A small helical binder faces a mixed chemical problem on this RES domain-containing protein from Marinilabiliaceae. The site combines aromatic and aliphatic patches, which gain from being covered, with charged side chains and exposed backbone, which need new partners once water is displaced. Every statement about binding here was inferred from predicted structures, with nothing measured.

Target sequence: MAYSLEVYRICKTEYAGDLKGTGAYKVGGRWNTPGNYMLYTSSSVSLSMLEVLVNFSPSTFPEGMSLVIISIPTDSISELSIENLNDKWASLPIDYFSQSVGDAWLESKESLTLTVPSVINPREINYLVNPLHPDFNKVHIKEILPWNFDSRLMWPPLAPPKEGDW

Starting binder sequence: QEHDAEFERAVARLRAAVNDPAFQERVRASGNRAAEDLLERLSEAADDDDFEEIVDYARYGNPDAQHTLRTLFRLADAL

Backbone model:
């Protein structure tokens, strides 16, 4: 029985067609050191929004973004449980342990996909996909859509109320 | 826009610093392995088109790499 599920990525439009994880290869990520291909996706569009937004401010707000909707097969998914992680898995700067776990999983090719907790919301899941896995040919883009963040996310913080305005 | 100009100045400063032994030692001394790894990639690319692509991927590709890039900018600014 071959089921699929949707996973999501928000990124610069010019990178939207890349399923190889070229960015992860070039600069690394939480679950891989540079030199290792990995495709990072999120379980929901909202989580993928948060993954982008945590490092931007109104003055550096990202433009030229796309939502990439990706289909992955469900028959080759492993799960990384929080109880198997050290106490620094969510740290900044990135702890090498989490990168070493991801690198070992990539090299093993034991599954096409690995679920990991999101640092942004640990009650939700990110999906890591191994572009070098034999079954990667089953991964495909369903849609690429222009993505515009709600303009209220770009508004400056409200000024504190003046004394006596309460 | 003005923020893009500030970013490009930071990139230029970083590009000038990546092969400076004093900067390399500052990054190593920070204990930030992600910064050391990104520096190694940037140092290898200092004179070709890949440098700006690596920076762009760090800026927009994922939030952890962006944090690492900001760390390198801060350390380069202190030279």
């Amino acid at each position: 029985m071959a089921y699929s599920l949707e996973v999501y990525r928000i990124c610069k439009t010019e990178y939207a067609g890349d399923l190889k994880g070229t960015g992860a290869y070039k600069v690394g990520g939480r679950w891989n050191t540079p030199g290792n291909y990995m495709l990072y996706t999120s379980s929901s569009v909202s989580l993928s929004m948060l993954e982008v937004l945590v490092n931007f401010s109104p003055s550096t707000f990202p433009e030229g973004m796309s939502l990439v909707i990706i289909s992955i097969p469900t028959d080759s998914i492993s799960e990384l449980s929080i109880e198997n992680l050290n106490d620094k898995w969510a740290s900044l700067p990135i702890d090498y342990f989490s990168q070493s776990v991801g690198d070992a999983w990539l090299e093993s090719k034991e599954s096409l996909t690995l679920t990991v907790p999101s640092v942004i919301n640990p009650r939700e899941i990110n999906y890591l996909v191994n572009p070098l896995h034999p079954d990667f040919n089953k991964v495909h883009i369903k849609e690429i859509l222009p993505w515009n963040f709600d303009s209220r996310l770009m508004w400056p913080p409200l000024a504190p109320p003046k004394e006596g305005d309460w | 826009q003005e923020h893009d100009a500030e970013f490009e100045r930071a990139v230029a400063r970083l590009r000038a610093a990546v092969n400076d032994p004093a900067f390399q030692e500052r990054v190593r001394a920070s204990g930030n392995r992600a910064a050391e790894d990104l520096l190694e990639r940037l140092s290898e690319a200092a004179d070709d088109d890949d440098f700006e692509e690596i920076v762009d991927y760090a800026r927009y590709g994922n939030p952890d790499a962006q944090h690492t890039l900001r760390t390198l900018f801060r350390l380069a600014d202190a030279l």

The starting binder met the target mainly through helices 3, 4 and 5. Its Tyr57 lay against target Tyr15, Thr22, Gly23 and Lys26, while its Leu38, Ala58 and Ala65 gathered around target Val27. Binder Glu53 and Asp64 formed salt bridges with target Lys26 and Arg30, respectively. Mutations were made in the binder, and each mutant was compared with the template, the best design up to that point.

Gln66His was strongly favored by the calculation. The glutamine, in helix 5, had rested on target Asn55, and the histidine kept that contact while reaching target Phe56. Elsewhere, binder Tyr57 picked up target Val27, and binder Arg70 lost a hydrogen bond to the backbone of target Asn55. A flat, polar imidazole plausibly suited a spot bordered by both an amide and an aromatic ring. This mutant became the template.

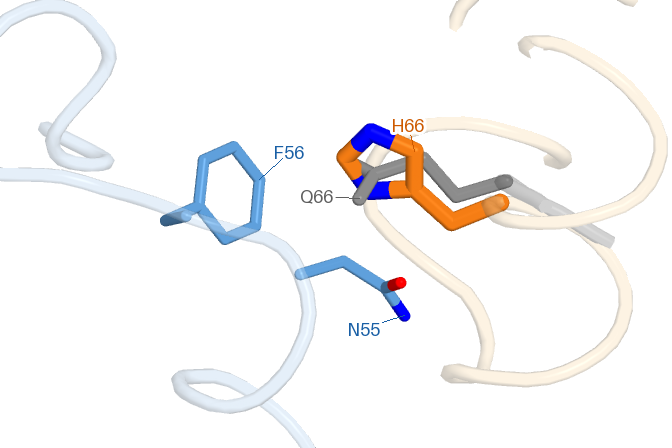
Gln66His beside target Asn55 and Phe56, with the old side chain in gray, the new one in orange and target residues in blue. Here and below, any dashes link polar atoms that lie close in one sampled model; the discussion ignores those that don't recur across predictions.

With Ala58Tyr + His66Leu + His67Trp, predicted affinity decreased sharply. The mutant could not be placed reliably on the target, so its contacts were unknown. In the template, Ala58 of helix 4 touched target Val27, His66 lay on target Asn55 and Phe56, and His67 of helix 5 met target Leu92. The two large rings may have crowded the interface, and leucine lacked the polarity of histidine, but these effects could not be separated. The template was kept.

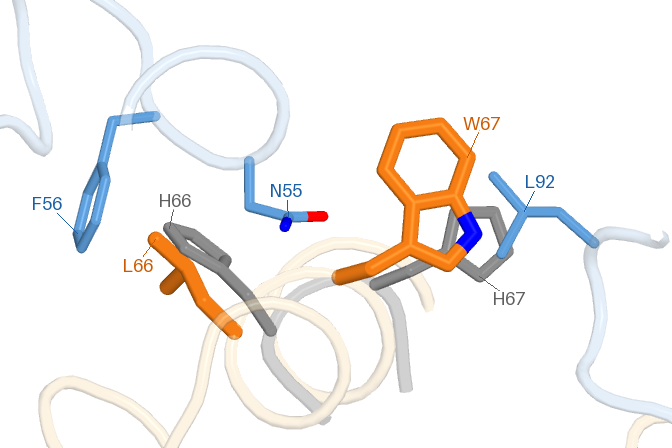
His66Leu and His67Trp with target Asn55, Phe56 and Leu92.

The calculation strongly disfavored Arg33Val + Leu38Tyr + Ile54Leu. In helix 3, Arg33 had lain against target Tyr96, whereas the shorter valine found no lasting partner; Tyr38 stayed on target Val27 as the leucine had. In helix 4, Ile54 had only grazed target Val27, and Leu54 settled against target Lys26. Binder Asp50 lost its salt bridge to that lysine, while binder Gln1 gained a hydrogen bond to target Glu63. Losing the Tyr96 contact or the ion pair could have contributed, and none of the mutations was retained.

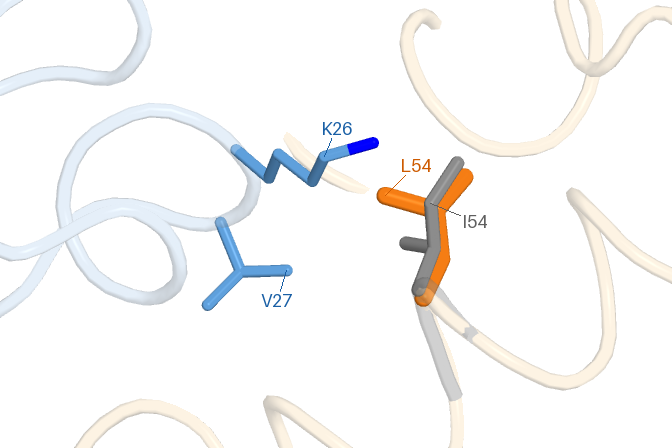
Ile54Leu near target Lys26 and Val27.

Ala5Pro + Arg41Met + Tyr60Val increased predicted affinity. Position 5, in helix 1, had no persistent target contact with either side chain. Met41 in helix 3 preserved the arginine's contact with target Pro34 and added target Lys26, where a neutral chain could lie along the lysine without charge repulsion. Val60 in helix 4 kept the tyrosine's contacts with target Lys12, Pro62 and Met65 but gave up Phe56, and binder His3 left target Ser59. The methionine offered a plausible explanation, though it was never tested alone. All three mutations entered the template.

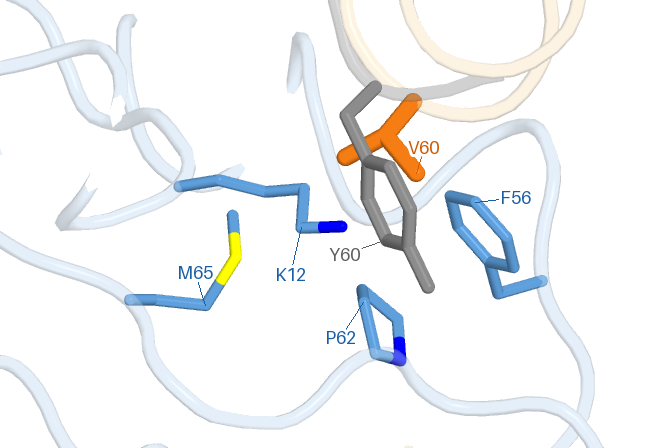
Tyr60Val among target Lys12, Phe56, Pro62 and Met65.

Glu2Lys + Tyr57Thr + Asp64Tyr brought a large decrease in predicted affinity. No dependable binding arrangement emerged. Glu2, in the N-terminal loop, had made no regular contact, but Tyr57 in helix 4 had covered target Tyr15, Thr22, Gly23, Lys26 and Val27, a surface that threonine was probably too small to span. Asp64 in helix 5 had touched target Ile94 and paired with target Arg30, a charge interaction tyrosine could not reproduce. Either loss might have been costly, and the template stood.

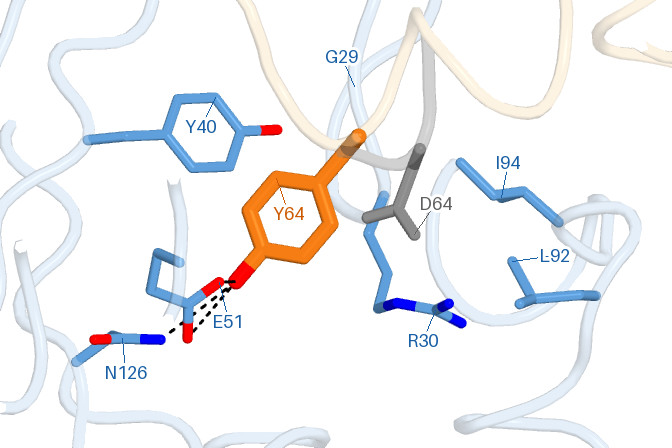
Asp64Tyr with target Gly29, Arg30, Tyr40, Glu51, Leu92, Ile94 and Asn126.

Gln1Asp + Ala58Arg + His66Val was heavily disfavored by the calculation. Its position on the target was uncertain, leaving only the old contacts to reason from. The terminal Gln1 had brushed target Phe61, Pro62 and Glu63, so an aspartate might have met like charge there. Arginine put a long, charged chain where Ala58 had fitted against target Val27, and valine removed the ring that lay on target Asn55 and Phe56. The mutant was dropped with no single cause established.

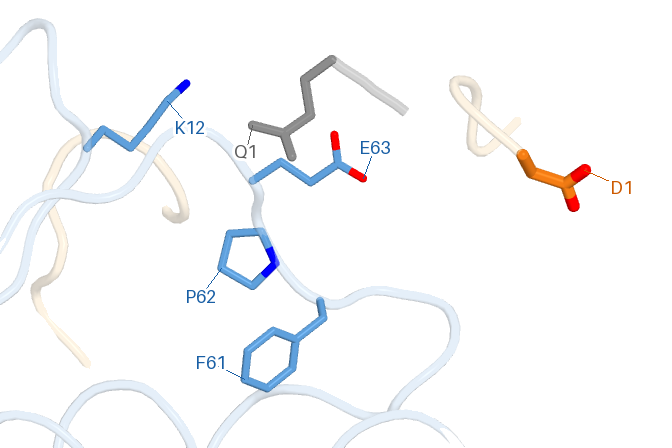
Gln1Asp, with the mutant laid onto the earlier design's pose, near target Lys12, Phe61, Pro62 and Glu63.

For Asp64Thr, predicted affinity fell steeply. The aspartate had packed against target Arg30 and Ile94 and formed a salt bridge with the arginine. Threonine touched both residues, added target Leu92 and hydrogen-bonded to the Arg30 backbone, but it carried no charge. Since this was the only mutation, the result suggested that the ion pair was worth more than the added packing and hydrogen bond. Asp64 stayed.

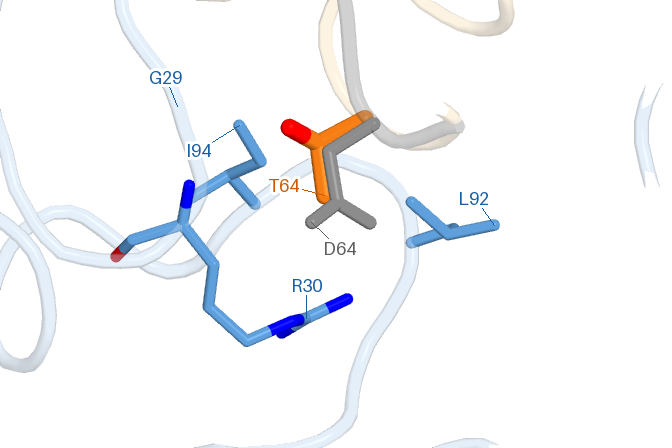
Asp64Thr beside target Gly29, Arg30, Leu92 and Ile94.

Arg33Leu + Pro63Leu + His67Phe was also strongly disfavored by the calculation. The modelled complex was too uncertain to show new contacts. In the template, Arg33 had packed against and hydrogen-bonded to target Tyr96. Pro63, at the start of helix 5, had touched target Val54 and made a backbone hydrogen bond to target Asn55, and His67 had rested on target Leu92 and Pro93. Leucine could not supply the arginine's hydrogen bond and may have been too bulky at 63, although neither idea was isolated. The template was unchanged.

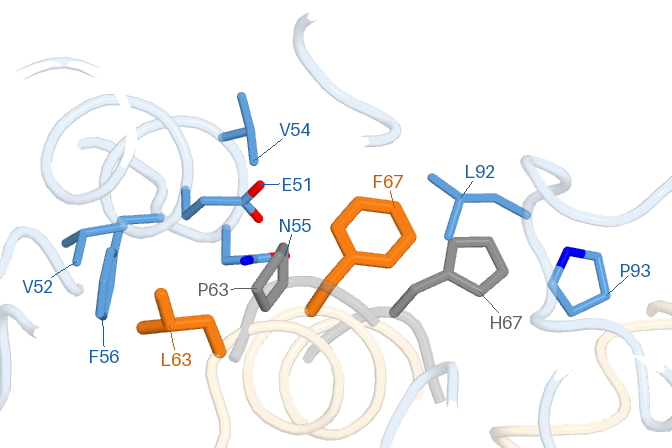
Pro63Leu and His67Phe with target Glu51, Val52, Val54, Asn55, Phe56, Leu92 and Pro93.

Predicted affinity dropped greatly with Asp4His + Glu53Pro + His66Tyr. This mutant also lacked a credible placement. Asp4, in the N-terminal loop, had only skimmed target Thr60, whereas Glu53 had formed a salt bridge with target Lys26. Proline removed that charge and probably disturbed helix 4 as well. Tyrosine may have been too long for the place His66 held by target Asn55 and Phe56, but the accompanying proline prevented a judgment. Nothing was carried forward.

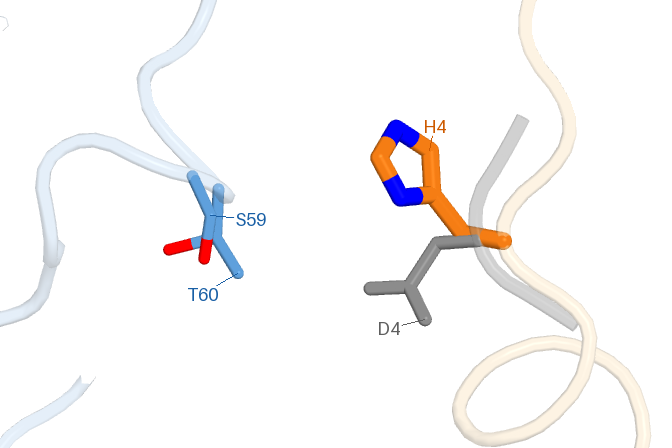
Asp4His near target Ser59 and Thr60, with the mutant superimposed on the earlier design's pose.

The calculation disfavored Asn32His + Arg33Phe + Arg59His by a wide margin. His32, in the loop before helix 3, touched target Pro93 just as asparagine had. His59 in helix 4 lay against target Phe56, where the arginine had only fleetingly met Phe56 and Thr60. Phe33, however, lost the hydrogen bond to target Tyr96 and scarcely reached its ring. Valine, leucine and phenylalanine at 33 had now all appeared in disfavored mutants, consistent with a need for arginine's reach and polarity, though each came with other mutations. The template was retained.

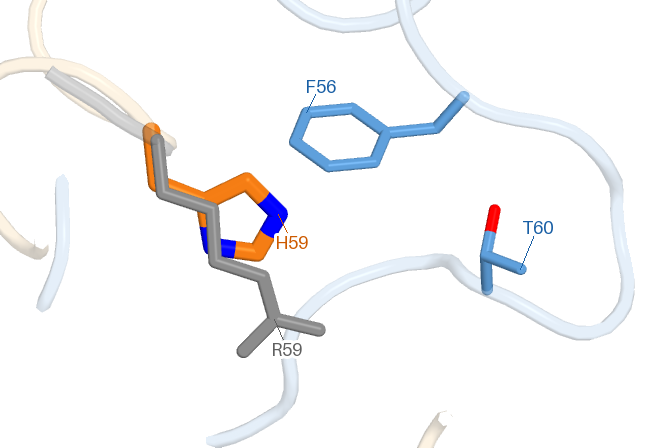
Arg59His beside target Phe56 and Thr60.

Arg70Met left predicted affinity essentially unchanged. Arg70 in helix 5 had touched target Asn55 in the starting design, but it had no sustained target contact in this template, and methionine made none either. Removing the charge apparently mattered little at a position off the interface. The arginine was kept.

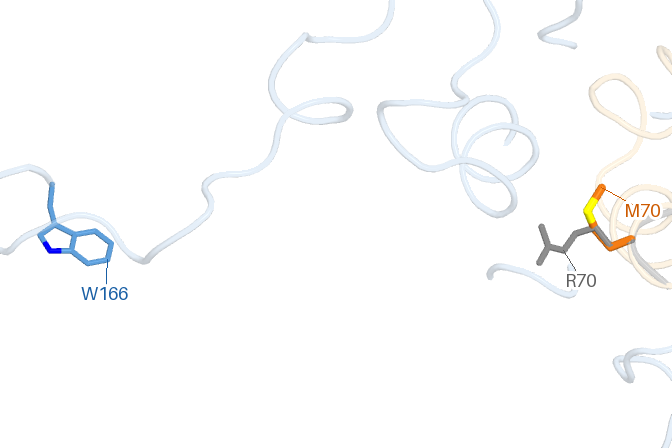
Arg70Met with target Trp166.

Asn62Ile was favored by the calculation. In the loop between helices 4 and 5, the asparagine had hydrogen-bonded to the backbone of target Gly28. Isoleucine gave up that bond and nestled against target Gly23, Ala24 and Val27. Binder Glu53 gained packing against target Lys26, while binder Ala65 lost touch with target Val27. These small, nonpolar target residues seemed better served by a branched hydrocarbon than by an amide, and Ile62 joined the template.

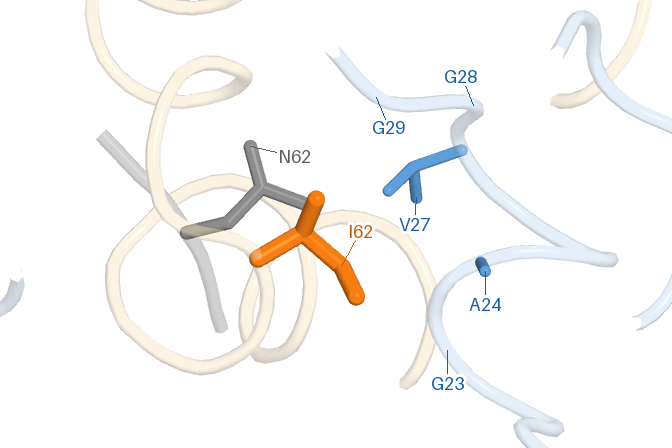
Asn62Ile with target Gly23, Ala24, Val27, Gly28 and Gly29.

With Tyr57Phe + Arg59Tyr + Pro63Ser, predicted affinity increased. Phe57 covered the same target residues as the tyrosine, suggesting that the hydroxyl was dispensable. Tyr59 kept the arginine's contact with target Phe56 but lost its hydrogen bond to the backbone of target Thr60. Ser63 retained the proline's packing on target Glu51 and its backbone hydrogen bond to target Asn55, and added hydrogen bonds to Asn55 and to both the side chain and backbone of Glu51.

Elsewhere, binder Ala65 regained target Val27, binder Glu53 lost its packing against target Lys26, and binder Asp56 lost its contact and salt bridge with target Lys12. Serine's small size and hydroxyl plausibly suited its polar surroundings, but the gain belonged to the three mutations together, and all were adopted.

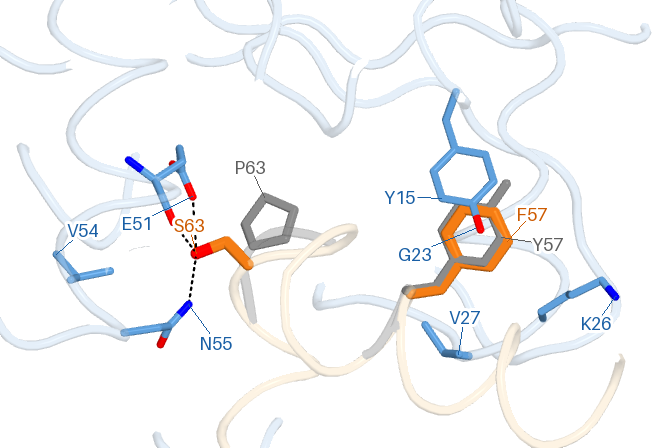
Tyr57Phe and Pro63Ser with target Tyr15, Gly23, Lys26, Val27, Glu51, Val54 and Asn55.

The calculation was largely indifferent to Asn32Asp. Both side chains rested on target Pro93 from the binder's loop. They are similar in shape, and the new charge found no partner, which probably explained the lack of effect. Asn32 remained.

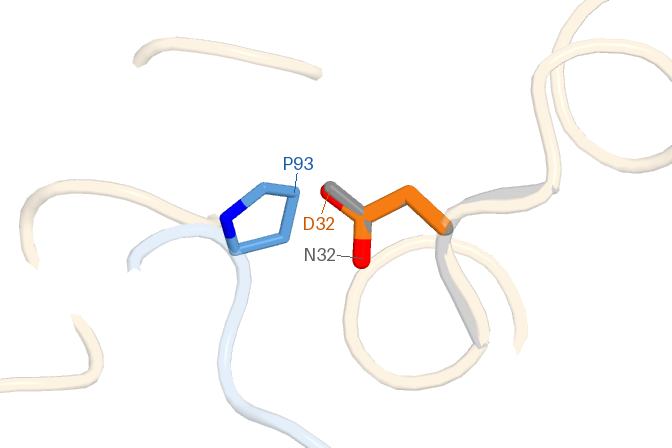
Asn32Asp beside target Pro93.

Asp50Glu + Tyr59Trp + Asp64Gly produced a large decrease in predicted affinity. In helix 4, Glu50 maintained the salt bridge to target Lys26, and Trp59 stayed on target Phe56. Gly64 lost the pairing with target Arg30 and made only glancing contact with target Leu92 and Ile94. Binder Val60 left target Phe56, binder Ser63 lost its packing and backbone hydrogen bond with target Glu51, and binder Asp56 came close to the like-charged target Glu14. Given the threonine result, glycine at 64 was the likeliest cause, though it was not tested alone. The template was kept.

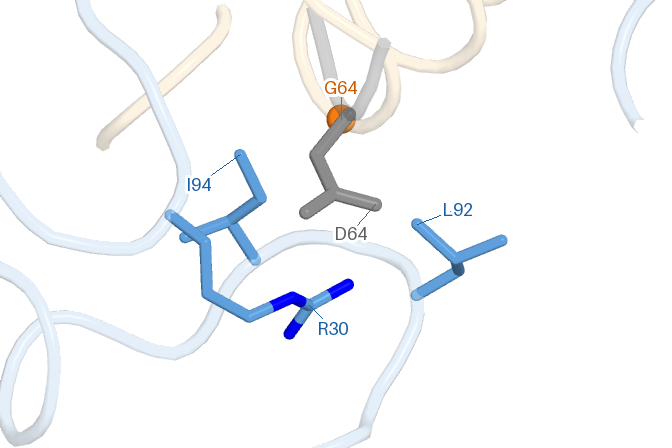
Asp64Gly with target Arg30, Leu92 and Ile94.

Asp64Val was disfavored by the calculation. Valine preserved the packing against target Arg30 and Ile94 and added target Gly29, but could not form the salt bridge. As with threonine, extra contact apparently failed to make up for the missing negative charge, and the aspartate was retained.

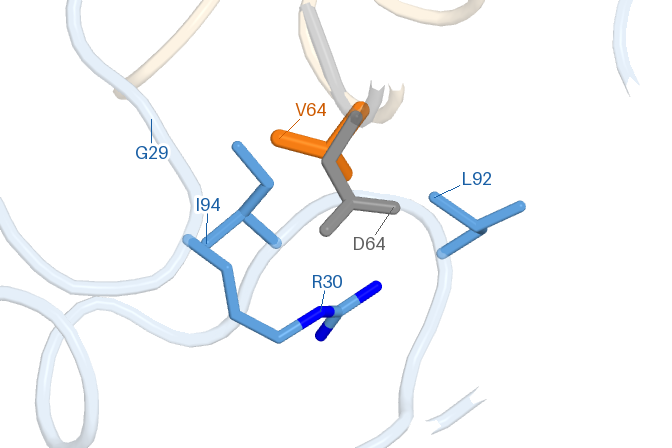
Asp64Val beside target Gly29, Arg30, Leu92 and Ile94.

The best design overall carried Ala5Pro + Arg41Met + Tyr57Phe + Arg59Tyr + Tyr60Val + Asn62Ile + Pro63Ser + Gln66His. Its predicted affinity was far above that of the starting design, and its interface was modelled with confidence.

Final binder sequence: QEHDPEFERAVARLRAAVNDPAFQERVRASGNRAAEDLLEMLSEAADDDDFEEIVDFAYVGISDAHHTLRTLFRLADAL

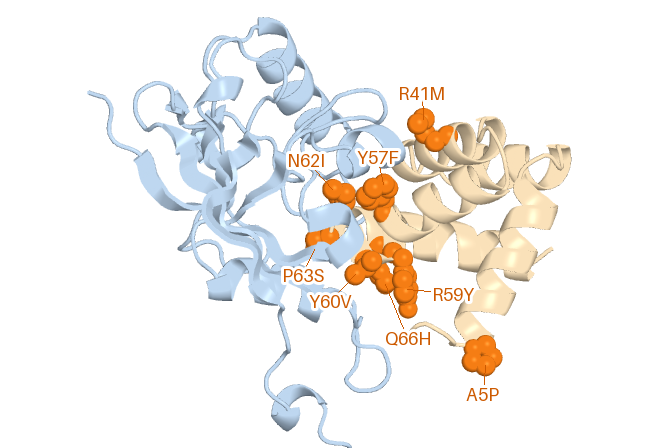
The whole final complex, with the target in pale blue, the binder in pale orange and the side chains that differ from the start as orange spheres.

The clearest preferences in the predictions, each supported by single mutations, were for aspartate at binder position 64 to pair with target Arg30, histidine at 66 against target Asn55 and Phe56, and a branched nonpolar side chain at 62 over target Gly23, Ala24 and Val27. With less certainty, they favored an aromatic ring at 57 across the surface from target Tyr15 to Val27, serine at 63 for target Glu51 and Asn55, and methionine at 41 along target Lys26 and Pro34. Tyr59 and Val60 accompanied these at target Phe56, while binder Asp50 and Glu53 paired with target Lys26 and binder Arg33 reached target Tyr96. Positions 32 and 70 tolerated the single mutations tried.

Above all, the predictions argued against removing the negative charge at 64, even in exchange for more packing. On the weaker evidence of combined mutations, they also disfavored bulky side chains at 58, nonpolar replacements for Arg33, proline at 53, a small residue at 57, and leucine, valine or tyrosine in place of His66.